# Fitting an antibody Fv to the helical face of acyl carrier protein

This site on bacterial acyl carrier protein mixes charge and nonpolar surface at close quarters. Exposed tyrosines and aliphatic side chains lie among acidic and basic residues, so a binder has to cover the greasy patches while offering a partner to each polar group it takes out of water.

Target sequence: MNAVSQRVKAIIAYYLDVPPELVLENSSLIDDLGADSLGVVEIVLAIEEEFGLDVDDEKADKISTVGDAIRYIEEVRMLRA

Starting Fv: VH: QVQLVQSGAEVKKPGSSVKVSCKASGYTINNDRISWVRQAPGQGLEYLGYIDPLIDYANYNEKFKGRVTITADKSTSTAYMELSSLRSEDTAVYYCARTSFSPDAYNPMNVWGQGTMVTVSS VL: DVVMTQSPLSLPVTLGQPASISCRSSQSLQLSSGGKLLNWFQQRPGQSPRRLIYKGSRRASGVPDRFSGSGSGTDFTLKISRVEAEDVGVYYCMQDRQSPHTFGQGTKLEIK

Modelled complex:
């Protein structure tokens, strides 16, 4: 597991108050981890802030799993490199 | 045993800069976030910002309006906080604190350095 | 910035008696999904701060079970069930929901 993936998972577990072992790439934020649609927005905003990223409502709407969040952060960080 | 060891006390004149170091002992800071917090004499705690060496990102409290710079040197496991354009109200003890992401979870500010007294006087 | 307000600011307590410290935030620290982004720190005289409680109610490693945290939304409480001499110091709440992270003013606990 790379360091970005580890960070995103740790942030999600902390903010949703769920056991870290339940936070898997294929975990749905809503269906598996108990977020509602506002909770997904809150988590995405939190992750963006932790990585120093600007808010992007269009991309936030596309994030449903932990893996989606990881790929989003990896993509945005590559563009800034 | 995990420790954060900070540089020694400093006396500075108004308008100058200070750079405080925070060296991790017993591990590397590559997977940690290092936060900086200060405490004026007899006062409470005030957050300055953090450095995340893994993603090369620093976050700052806007109150300091670009006067603070937080950096890290991964090769020496040392974080730095530099405060410029010093004023007398910047007289404080400056602490570093580790947020770890290993082994399992986000673990905010679980280890603190011993503090560095910075005195700003004319 | 999220303003954190503690009360009382000074708390004299008889040894063996309970103590309670209130922390109120200007904005909710509770996420829609249930997370509570409120922490408590202890600073003993002459020492660096030490984490006691995170996520509103979770005790940090090595913290005695006489310390407990509770609350939700904007209102949080730190309780010490039986105050011991080693508990003397200043207690701070801190929010980590929003940058910049902000602290309460501190509550000085003293043995009377």
């Amino acid at each position: 597991m790379n360091a970005v993936s580890q960070r995103v998972k740790a942030i999600i577990a902390y903010y949703l108050d769920v056991p870290p072992e339940l936070v898997l790439e294929n975990s749905s934020l809503i269906d598996d981890l108990g977020a509602d649609s506002l909770g997904v927005v809150e988590i995405v905003l939190a992750i963006e802030e932790e990585f120093g990223l600007d808010v992007d409502d269009e991309k936030a709407d596309k994030i449903s799993t932990v893996g989606d969040a990881i790929r989003y952060i990896e993509e945005v960080r590559m563009l800034r490199a | 045993q995990v420790q954060l060891v900070q540089s020694g006390a400093e006396v500075k004149k108004p308008g100058s800069s200070v750079k405080v170091s925070c060296k991790a002992s017993g591990y590397t800071i590559n997977n940690d976030r290092i936060s900086w917090v200060r405490q004026a004499p007899g006062q409470g705690l005030e957050y300055l910002g953090y450095i995340d060496p893994l993603i090369d990102y620093a976050n700052y409290n806007e109150k300091f309006k670009g006067r603070v710079t937080i950096t890290a040197d991964k090769s020496t496991s040392t974080a730095y906080m530099e405060l410029s354009s010093l004023r007398s109200e910047d007289t404080a003890v400056y602490y570093c604190a580790r947020t770890s992401f290993s082994p399992d979870a986000y673990n905010p500010m679980n280890v603190w350095g011993q503090g560095t007294m910075v005195t700003v006087s004319s | 910035d999220v303003v954190m307000t503690q009360s009382p600011l000074s708390l004299p307590v008889t040894l063996g008696q309970p103590a309670s410290i209130s922390c109120r935030s200007s904005q909710s620290l509770q996420l829609s999904s249930g997370g509570k982004l409120l922490n408590w720190f202890q600073q003993r005289p002459g020492q660096s701060p030490r984490r006691l409680i995170y996520k509103g109610s979770r005790r940090a490693s090595g913290v005695p079970d006489r310390f407990s945290g509770s609350g939700s939304g904007t209102d949080f409480t730190l309780k010490i069930s039986r105050v011991e001499a080693e508990d003397v110091g200043v207690y701070y709440c801190m929010q980590d929901r929003q940058s910049p992270h902000t602290f309460g003013q501190g509550t000085k606990l003293e043995i009377k």

All structures and outcomes here are predictions, with no affinity measurements behind them. Numbering runs sequentially along each chain and follows no antibody scheme. Each variant is made from the template, the best design so far, and compared with it.

In the starting model, the heavy-chain loops surround target Arg7, Glu50 and Phe51 and reach across to Tyr14. The light-chain loops cover target Tyr14 and Tyr15 and meet the acids Asp17, Asp36, Glu42 and Glu49.

## Heavy-chain Y57F and P108Y, light-chain G35D and R58S

This variant is predicted to bind far worse, and the template stays. In the template, heavy-chain Tyr57 rests on target Gly52, heavy-chain Pro108 lies against target Tyr14, and light-chain Arg58 pairs with target Asp17. Light-chain Gly35 grazes target Tyr15 and Asp17.

The variant cannot be placed reliably, so its contacts are unknown. Removing a positive charge and adding a negative one near target Asp17 could hurt, as could crowding Tyr14, but no single change can be blamed.

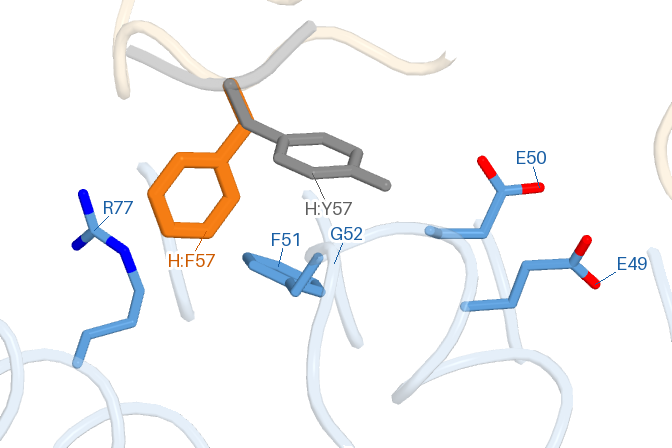
Heavy-chain Y57F laid onto the template's pose near target Glu49, Glu50, Phe51, Gly52 and Arg77, with the old side chain gray, the new one orange and target residues blue. Each close-up shows one of several predicted models, with close polar atoms joined by dashes; only those that persist from model to model count as bonds in the text.

## Heavy-chain D104G and N110D

These CDR-H3 changes are predicted to be tolerated, with no clear gain, and are not kept. Heavy-chain Asp104 only brushes target Pro20, and glycine is similarly marginal near Ala10, Ala13 and Pro20. Heavy-chain position 110 has no lasting target contact with either side chain. Both positions seem to contribute little directly.

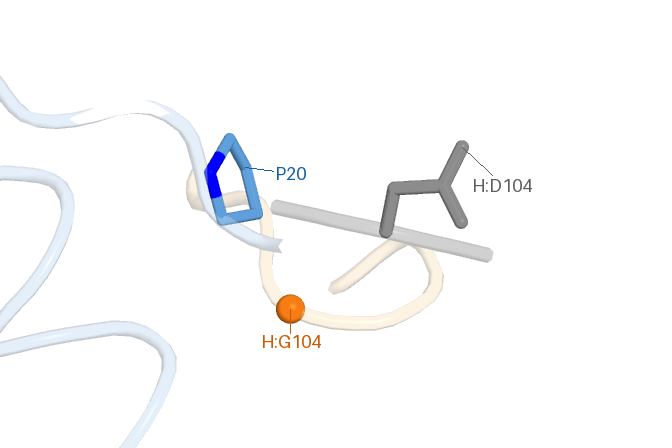
Heavy-chain D104G beside target Pro20.

## Heavy-chain L54Y and Y106L

Predicted binding is about the same, so the template is unchanged. In CDR-H2, heavy-chain Leu54 touches target Ala3 and Arg7, whereas tyrosine keeps only Ala3. In CDR-H3, heavy-chain Tyr106 covers target Ala10, Ile11 and Tyr14 and hydrogen-bonds to Glu50; leucine retains just Ala10 and Tyr14. The backbone bond from heavy-chain Asn31 to target Arg7 also goes. The tyrosine's bond to Glu50 therefore looks dispensable, unless the two changes offset each other.

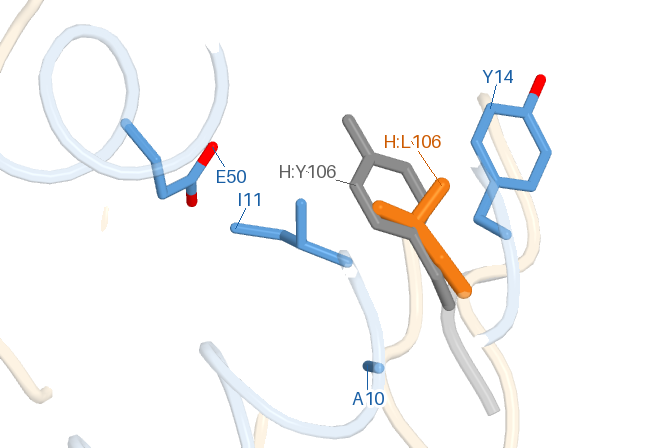
Heavy-chain Y106L among target Ala10, Ile11, Tyr14 and Glu50.

## Heavy-chain N31D, D104G and A105I, light-chain N39L

This combination is predicted to be advantageous and becomes the template. Heavy-chain Ile105 sits against target Pro20, which alanine hardly reaches. Heavy-chain Asp31, in CDR-H1, keeps the backbone bond to target Arg7 and brings a complementary charge nearby. Heavy-chain Gly104 remains peripheral, and light-chain Leu39 gives up asparagine's faint contact with target Tyr14.

Elsewhere, heavy-chain Leu54 gains target Val4, heavy-chain Phe101 gains target Ala10, and light-chain Ser33 bonds to the target Tyr15 backbone, although light-chain Asp96 stops packing against Tyr14. Added nonpolar contact is a plausible source of the gain, but the changes share the credit.

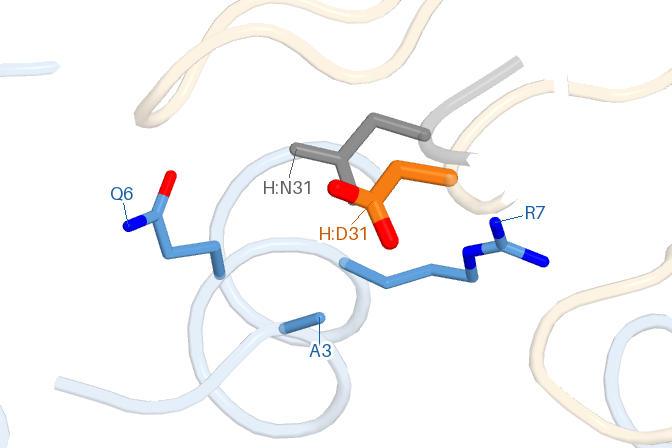
Heavy-chain N31D near target Ala3, Gln6 and Arg7.

## Heavy-chain I55E and F101Q

The pair is predicted to be strongly damaging and is dropped. Heavy-chain Glu55 preserves isoleucine's contacts with target Phe51 and Arg77 and adds salt bridges to Arg7, Arg77 and Arg80. Heavy-chain Gln101 stays against target Arg7 and hydrogen-bonds to it, but loses phenylalanine's contact with Ala10. Packing on target Val4 and Leu16 and a bond to Glu49 disappear elsewhere.

Salt bridges can flatter a model. Charged groups are already well solvated, and pairing them here may not repay the loss of water and nonpolar contact.

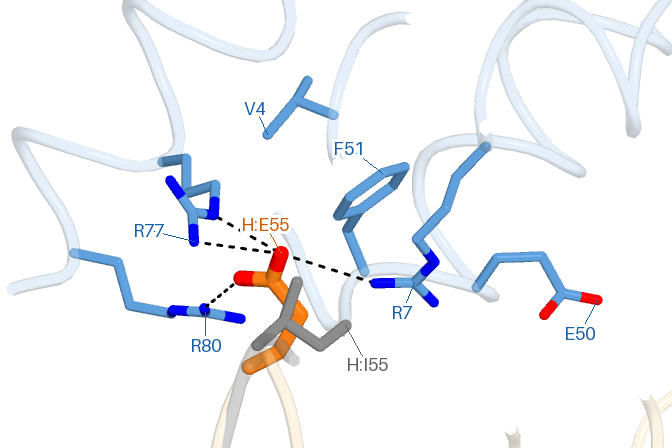
Heavy-chain I55E with target Val4, Arg7, Glu50, Phe51, Arg77 and Arg80.

## Heavy-chain D52N

This variant is predicted to bind better and is carried forward. Heavy-chain Asp52, in CDR-H2, forms a salt bridge with target Arg7. Asparagine holds Arg7 through a hydrogen bond and also bonds to the backbone of target Glu50. Around it, heavy-chain Tyr57 settles against target Glu50 and Phe51, and the heavy-chain Asp32 backbone engages Arg7. Heavy-chain Leu54 releases Arg7, and light-chain Ser99 loses its backbone bond to target Glu49.

The amide probably suits a position between opposite charges: it can both donate and accept hydrogen bonds, and it avoids putting a carboxylate near Glu50.

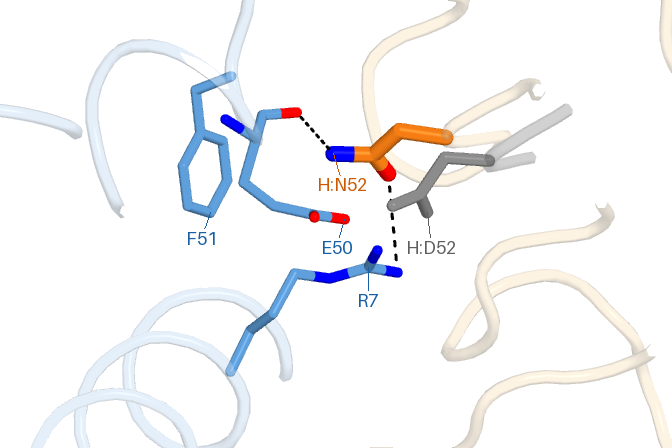
Heavy-chain D52N beside target Arg7, Glu50 and Phe51.

## Light-chain L31Y

The change is predicted to be damaging and is not retained. Both side chains at this CDR-L1 position lie against target Tyr15 and Glu42, but the surroundings differ. Light-chain Ser33 loses the target Tyr15 backbone and Leu16, and light-chain Tyr54 loses target Tyr14. New bonds from light-chain Gly35 to target Tyr15 and light-chain Asp96 to target Tyr14 apparently do not compensate. The larger ring may displace a loop that already fits.

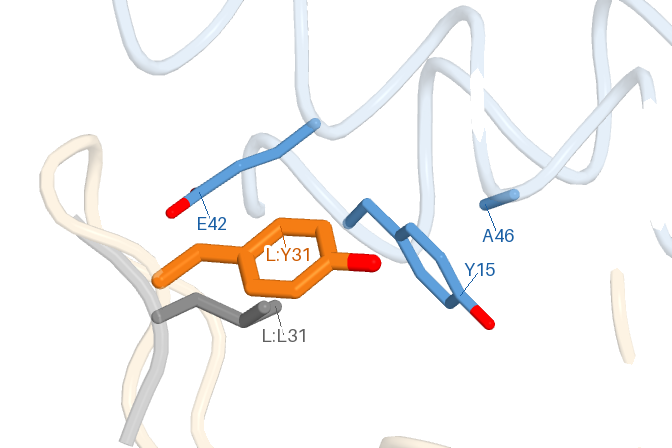
Light-chain L31Y with target Tyr15, Glu42 and Ala46.

## Light-chain S33E

Here the variant is predicted to bind much worse, so serine stays. Light-chain Ser33 bonds to the target Tyr15 backbone and tucks against Leu16. Glutamate does neither and lands close to target Asp36. Neighbouring light-chain Ser32 also loses target Leu38 and the Gly39 backbone. Charge repulsion, compounded by extra length, probably unseats this part of CDR-L1.

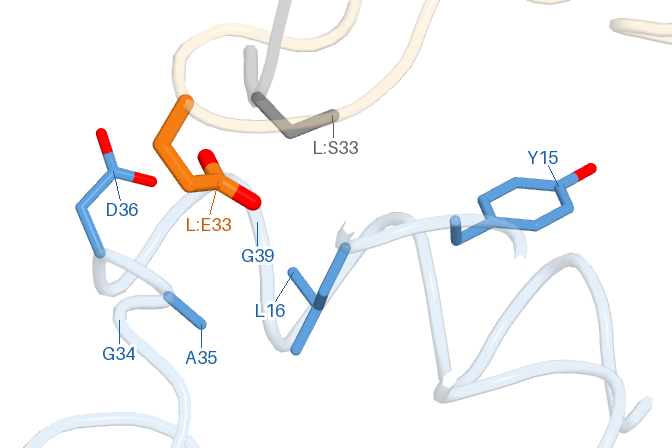
Light-chain S33E near target Tyr15, Leu16, Asp36 and Gly39.

## Light-chain K55V

This CDR-L2 change is predicted to be severely damaging and is discarded. Light-chain Lys55 lies along target Tyr14, bonds to its backbone and forms a salt bridge with Asp17. Valine keeps only the packing. Light-chain Tyr54 also leaves target Tyr14, and light-chain Ser33 loses its bond to target Tyr15, though light-chain Asp96 gains one to Tyr14. Lysine seems well matched because its long hydrocarbon stem can cover the ring while its amine reaches polar partners.

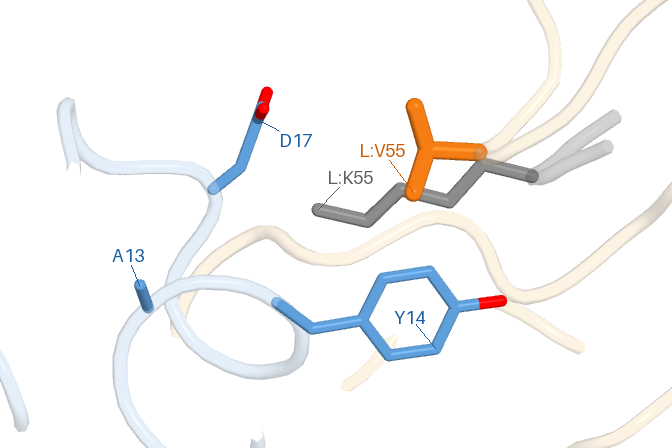
Light-chain K55V beside target Ala13, Tyr14 and Asp17.

## Heavy-chain N30E and F101D

Predicted binding is far worse, and the template stands. Heavy-chain Asn30 only skims target Arg7, and glutamate makes no persistent contact. Heavy-chain Phe101, by contrast, nestles among target Arg7, Ala10, Ile11 and Glu50 in this template, and aspartate loses them all. Nearby hydrogen bonds to target Gln6 and Arg7 go too. Losing the ring is the likelier cause, since a short carboxylate poorly suits a partly nonpolar patch beside Glu50, but that change is not isolated.

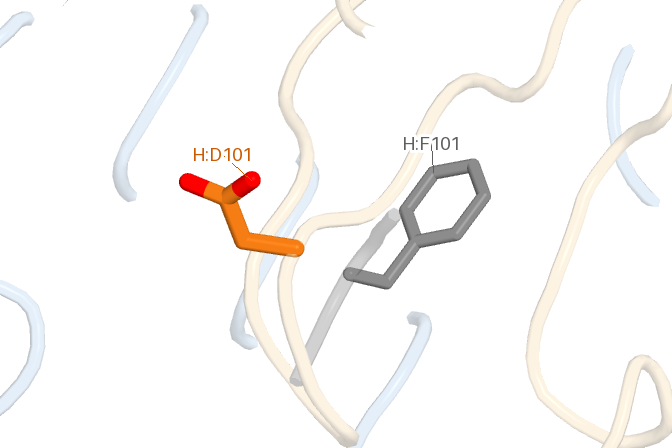
Heavy-chain F101D with the old binder laid onto the new pose, where no target residue is close enough to be drawn.

## Heavy-chain F101Q and I105F

Together these are predicted to be highly damaging, and neither is kept. Heavy-chain Phe105 contacts target Pro20 as isoleucine does. Heavy-chain Gln101 still touches target Arg7 and bonds to Glu50, but no longer covers Ala10 and Ile11. Heavy-chain Ser102 loses target Gln6, and light-chain Tyr54 loses target Tyr14. A hydrogen bond appears to be a poor exchange for the ring's packing, although extra bulk at heavy-chain position 105 may contribute.

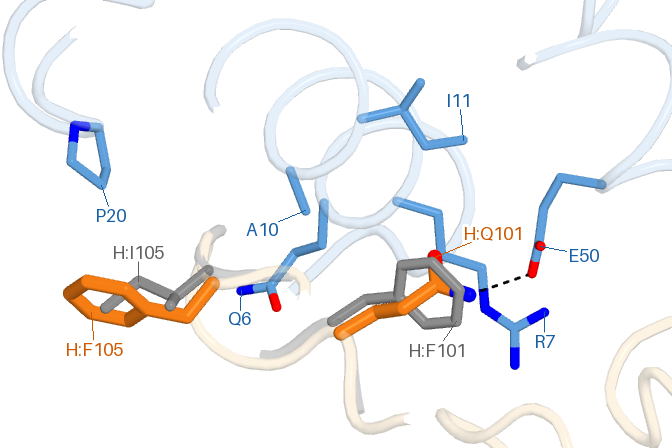
Heavy-chain F101Q and I105F with target Gln6, Arg7, Ala10, Ile11, Pro20 and Glu50.

## Heavy-chain Y57V, F101N, S102F and P103K

This variant is predicted to bind far worse and is set aside. Heavy-chain Tyr57 spans target Glu50, Phe51 and Gly52, whereas valine scarcely reaches the latter two. Of the phenylalanine's partners, heavy-chain Asn101 keeps only target Arg7. Heavy-chain Phe102 loses serine's bond to target Gln6, and heavy-chain Lys103 trades proline's glancing contact with Gln6 for one with target Pro20. Removing aromatic packing from both CDR-H2 and CDR-H3 plausibly accounts for much of the loss.

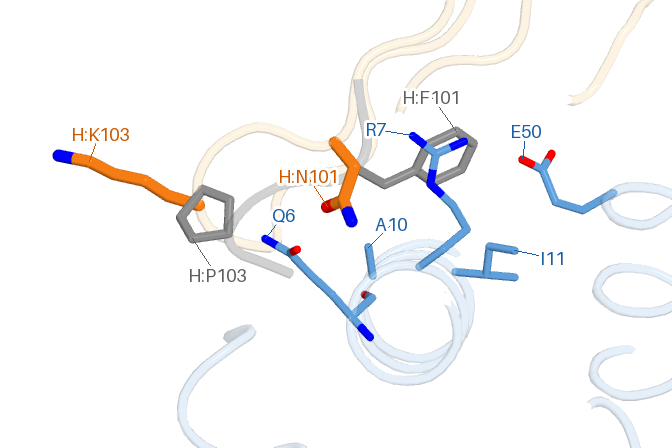
Heavy-chain F101N and P103K with target Gln6, Arg7, Ala10, Ile11 and Glu50.

## Heavy-chain Y50I and Y57K

These CDR-H2 changes are predicted to be very damaging and are not adopted. Heavy-chain Tyr50 bonds to the backbone of target Glu49, while isoleucine makes no stable contact. Heavy-chain Lys57 gives up the tyrosine's packing and merely grazes target Gly52, forming no salt bridge despite the nearby acids. Heavy-chain Asn52 and Leu54 pick up contacts, but packing on target Val4, Ala10 and Arg77 is lost elsewhere. One or both tyrosines probably help seat the loop.

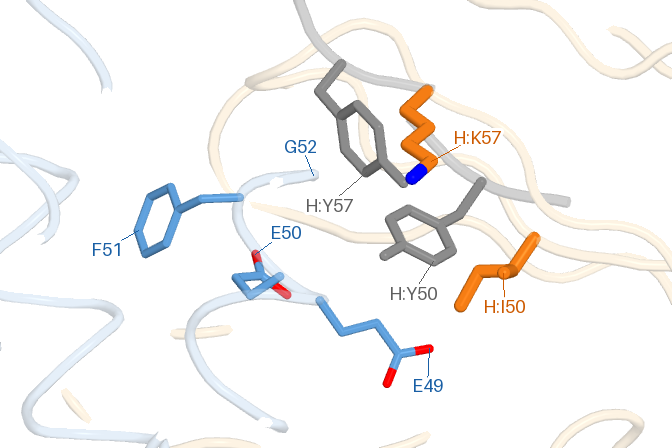
Heavy-chain Y57K and Y50I beside target Glu49, Glu50, Phe51 and Gly52.

## Heavy-chain N59S and S102Y, light-chain Y54A and R58K

The combination is predicted to bind worse, leaving the template in place. Heavy-chain Ser59 loses a marginal contact with target Glu49, and heavy-chain Tyr102 replaces a hydrogen bond to target Gln6 with packing. Alanine at light-chain framework position 54 largely gives up tyrosine's contact with target Tyr14. Light-chain Lys58 does not maintain arginine's salt bridge to target Asp17, suggesting that reach and geometry matter along with charge. Any of these losses could contribute.

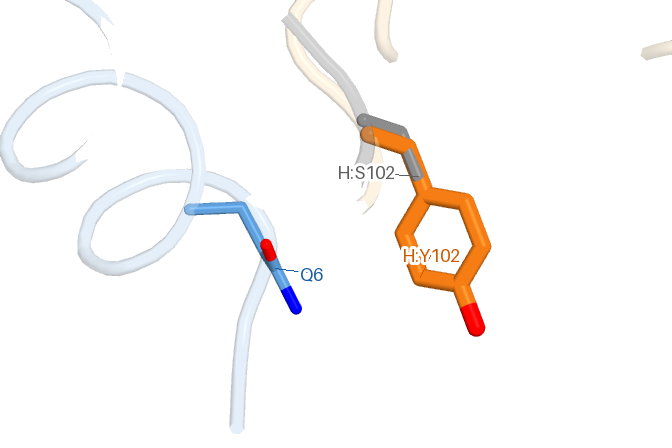
Heavy-chain S102Y beside target Gln6.

## Heavy-chain I55V and P103G

This pair is predicted to be advantageous and becomes the template. Heavy-chain Val55 keeps isoleucine's contacts with target Phe51 and Arg77. Heavy-chain Gly103 makes a backbone hydrogen bond to target Gln6, which proline only brushes. Heavy-chain Asp31 also bonds to Gln6, while heavy-chain Ser102 lets go. Glycine offers a backbone NH and flexibility that proline lacks, which may let CDR-H3 fit better, though the valine's share is unknown.

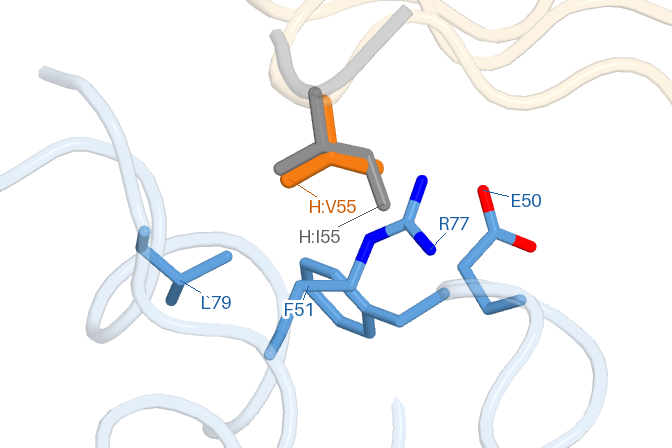
Heavy-chain I55V with target Glu50, Phe51, Arg77 and Leu79.

## Heavy-chain R33S and N52S, light-chain S33N and S99I

This variant is predicted to bind much worse and is not kept. Heavy-chain Ser33 replaces arginine's salt bridge to target Glu50 with a hydrogen bond. Heavy-chain Ser52 still bonds to target Arg7 and Glu50, though no longer to the latter's backbone. Light-chain Asn33 holds the target Tyr15 backbone but loses Leu16, and light-chain Ile99 swaps hydrogen bonds to target Glu49 for packing. Heavy-chain Asp31 also releases target Gln6. Poorer compensation of the adjacent target glutamates is a reasonable, unproven explanation.

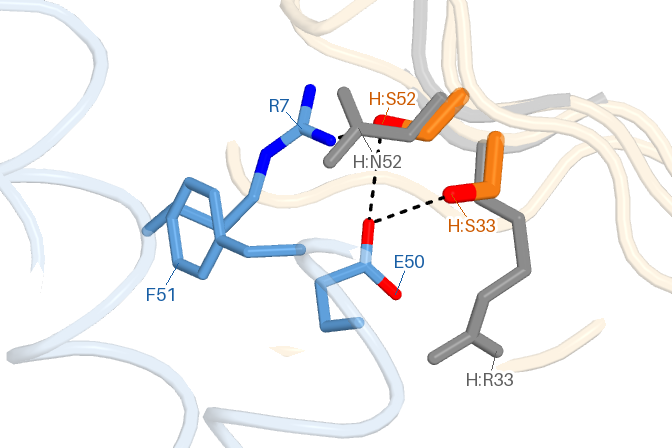
Heavy-chain N52S and R33S near target Arg7, Glu50 and Phe51.

## The resulting design

The best design carries heavy-chain N31D, D52N, I55V, P103G, D104G and A105I with light-chain N39L. It is predicted to bind far better than the starting Fv, and its interface is modelled with confidence.

Final Fv: VH: QVQLVQSGAEVKKPGSSVKVSCKASGYTINDDRISWVRQAPGQGLEYLGYINPLVDYANYNEKFKGRVTITADKSTSTAYMELSSLRSEDTAVYYCARTSFSGGIYNPMNVWGQGTMVTVSS VL: DVVMTQSPLSLPVTLGQPASISCRSSQSLQLSSGGKLLLWFQQRPGQSPRRLIYKGSRRASGVPDRFSGSGSGTDFTLKISRVEAEDVGVYYCMQDRQSPHTFGQGTKLEIK

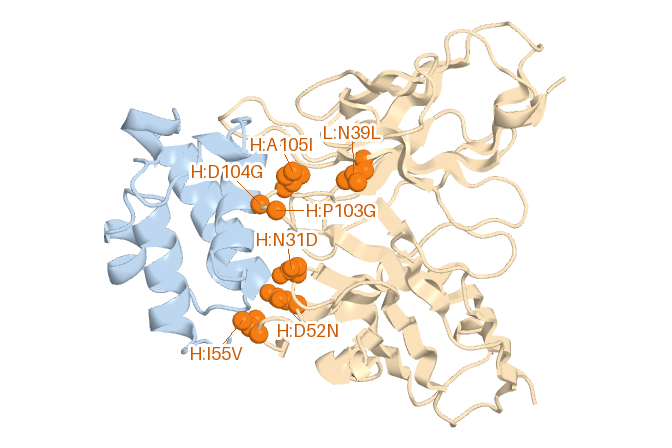
The whole final complex, with the target pale blue, the binder pale orange and side chains that differ from the start as orange spheres.

## What this target wants from a binder

On the heavy chain, the predictions favor aromatic packing: Phe101 over target Arg7, Ala10, Ile11 and Glu50, and Tyr57 against target Phe51 and Gly52. Every variant replacing either fares much worse, though always with other changes present. The clearest individual gain is a neutral amide at heavy-chain position 52, bridging target Arg7 and the Glu50 backbone. The favored designs also have aliphatic side chains at heavy-chain positions 55 and 105, and the best has heavy-chain Gly103 beside target Gln6. Heavy-chain Arg33 and Tyr50 and light-chain Ser99 supply polar partners for target Glu49 and Glu50.

On the light chain, the predictions favor Leu31 over tyrosine against target Tyr15, a small neutral Ser33 at that residue's backbone, and Lys55 spanning target Tyr14 and Asp17, probably supported by light-chain Tyr54 and Arg58.

They argue against an acid near target Asp36, extra bulk at light-chain positions 31 and 33, and polar replacements for heavy-chain Phe101, even when the exchange brings new hydrogen bonds.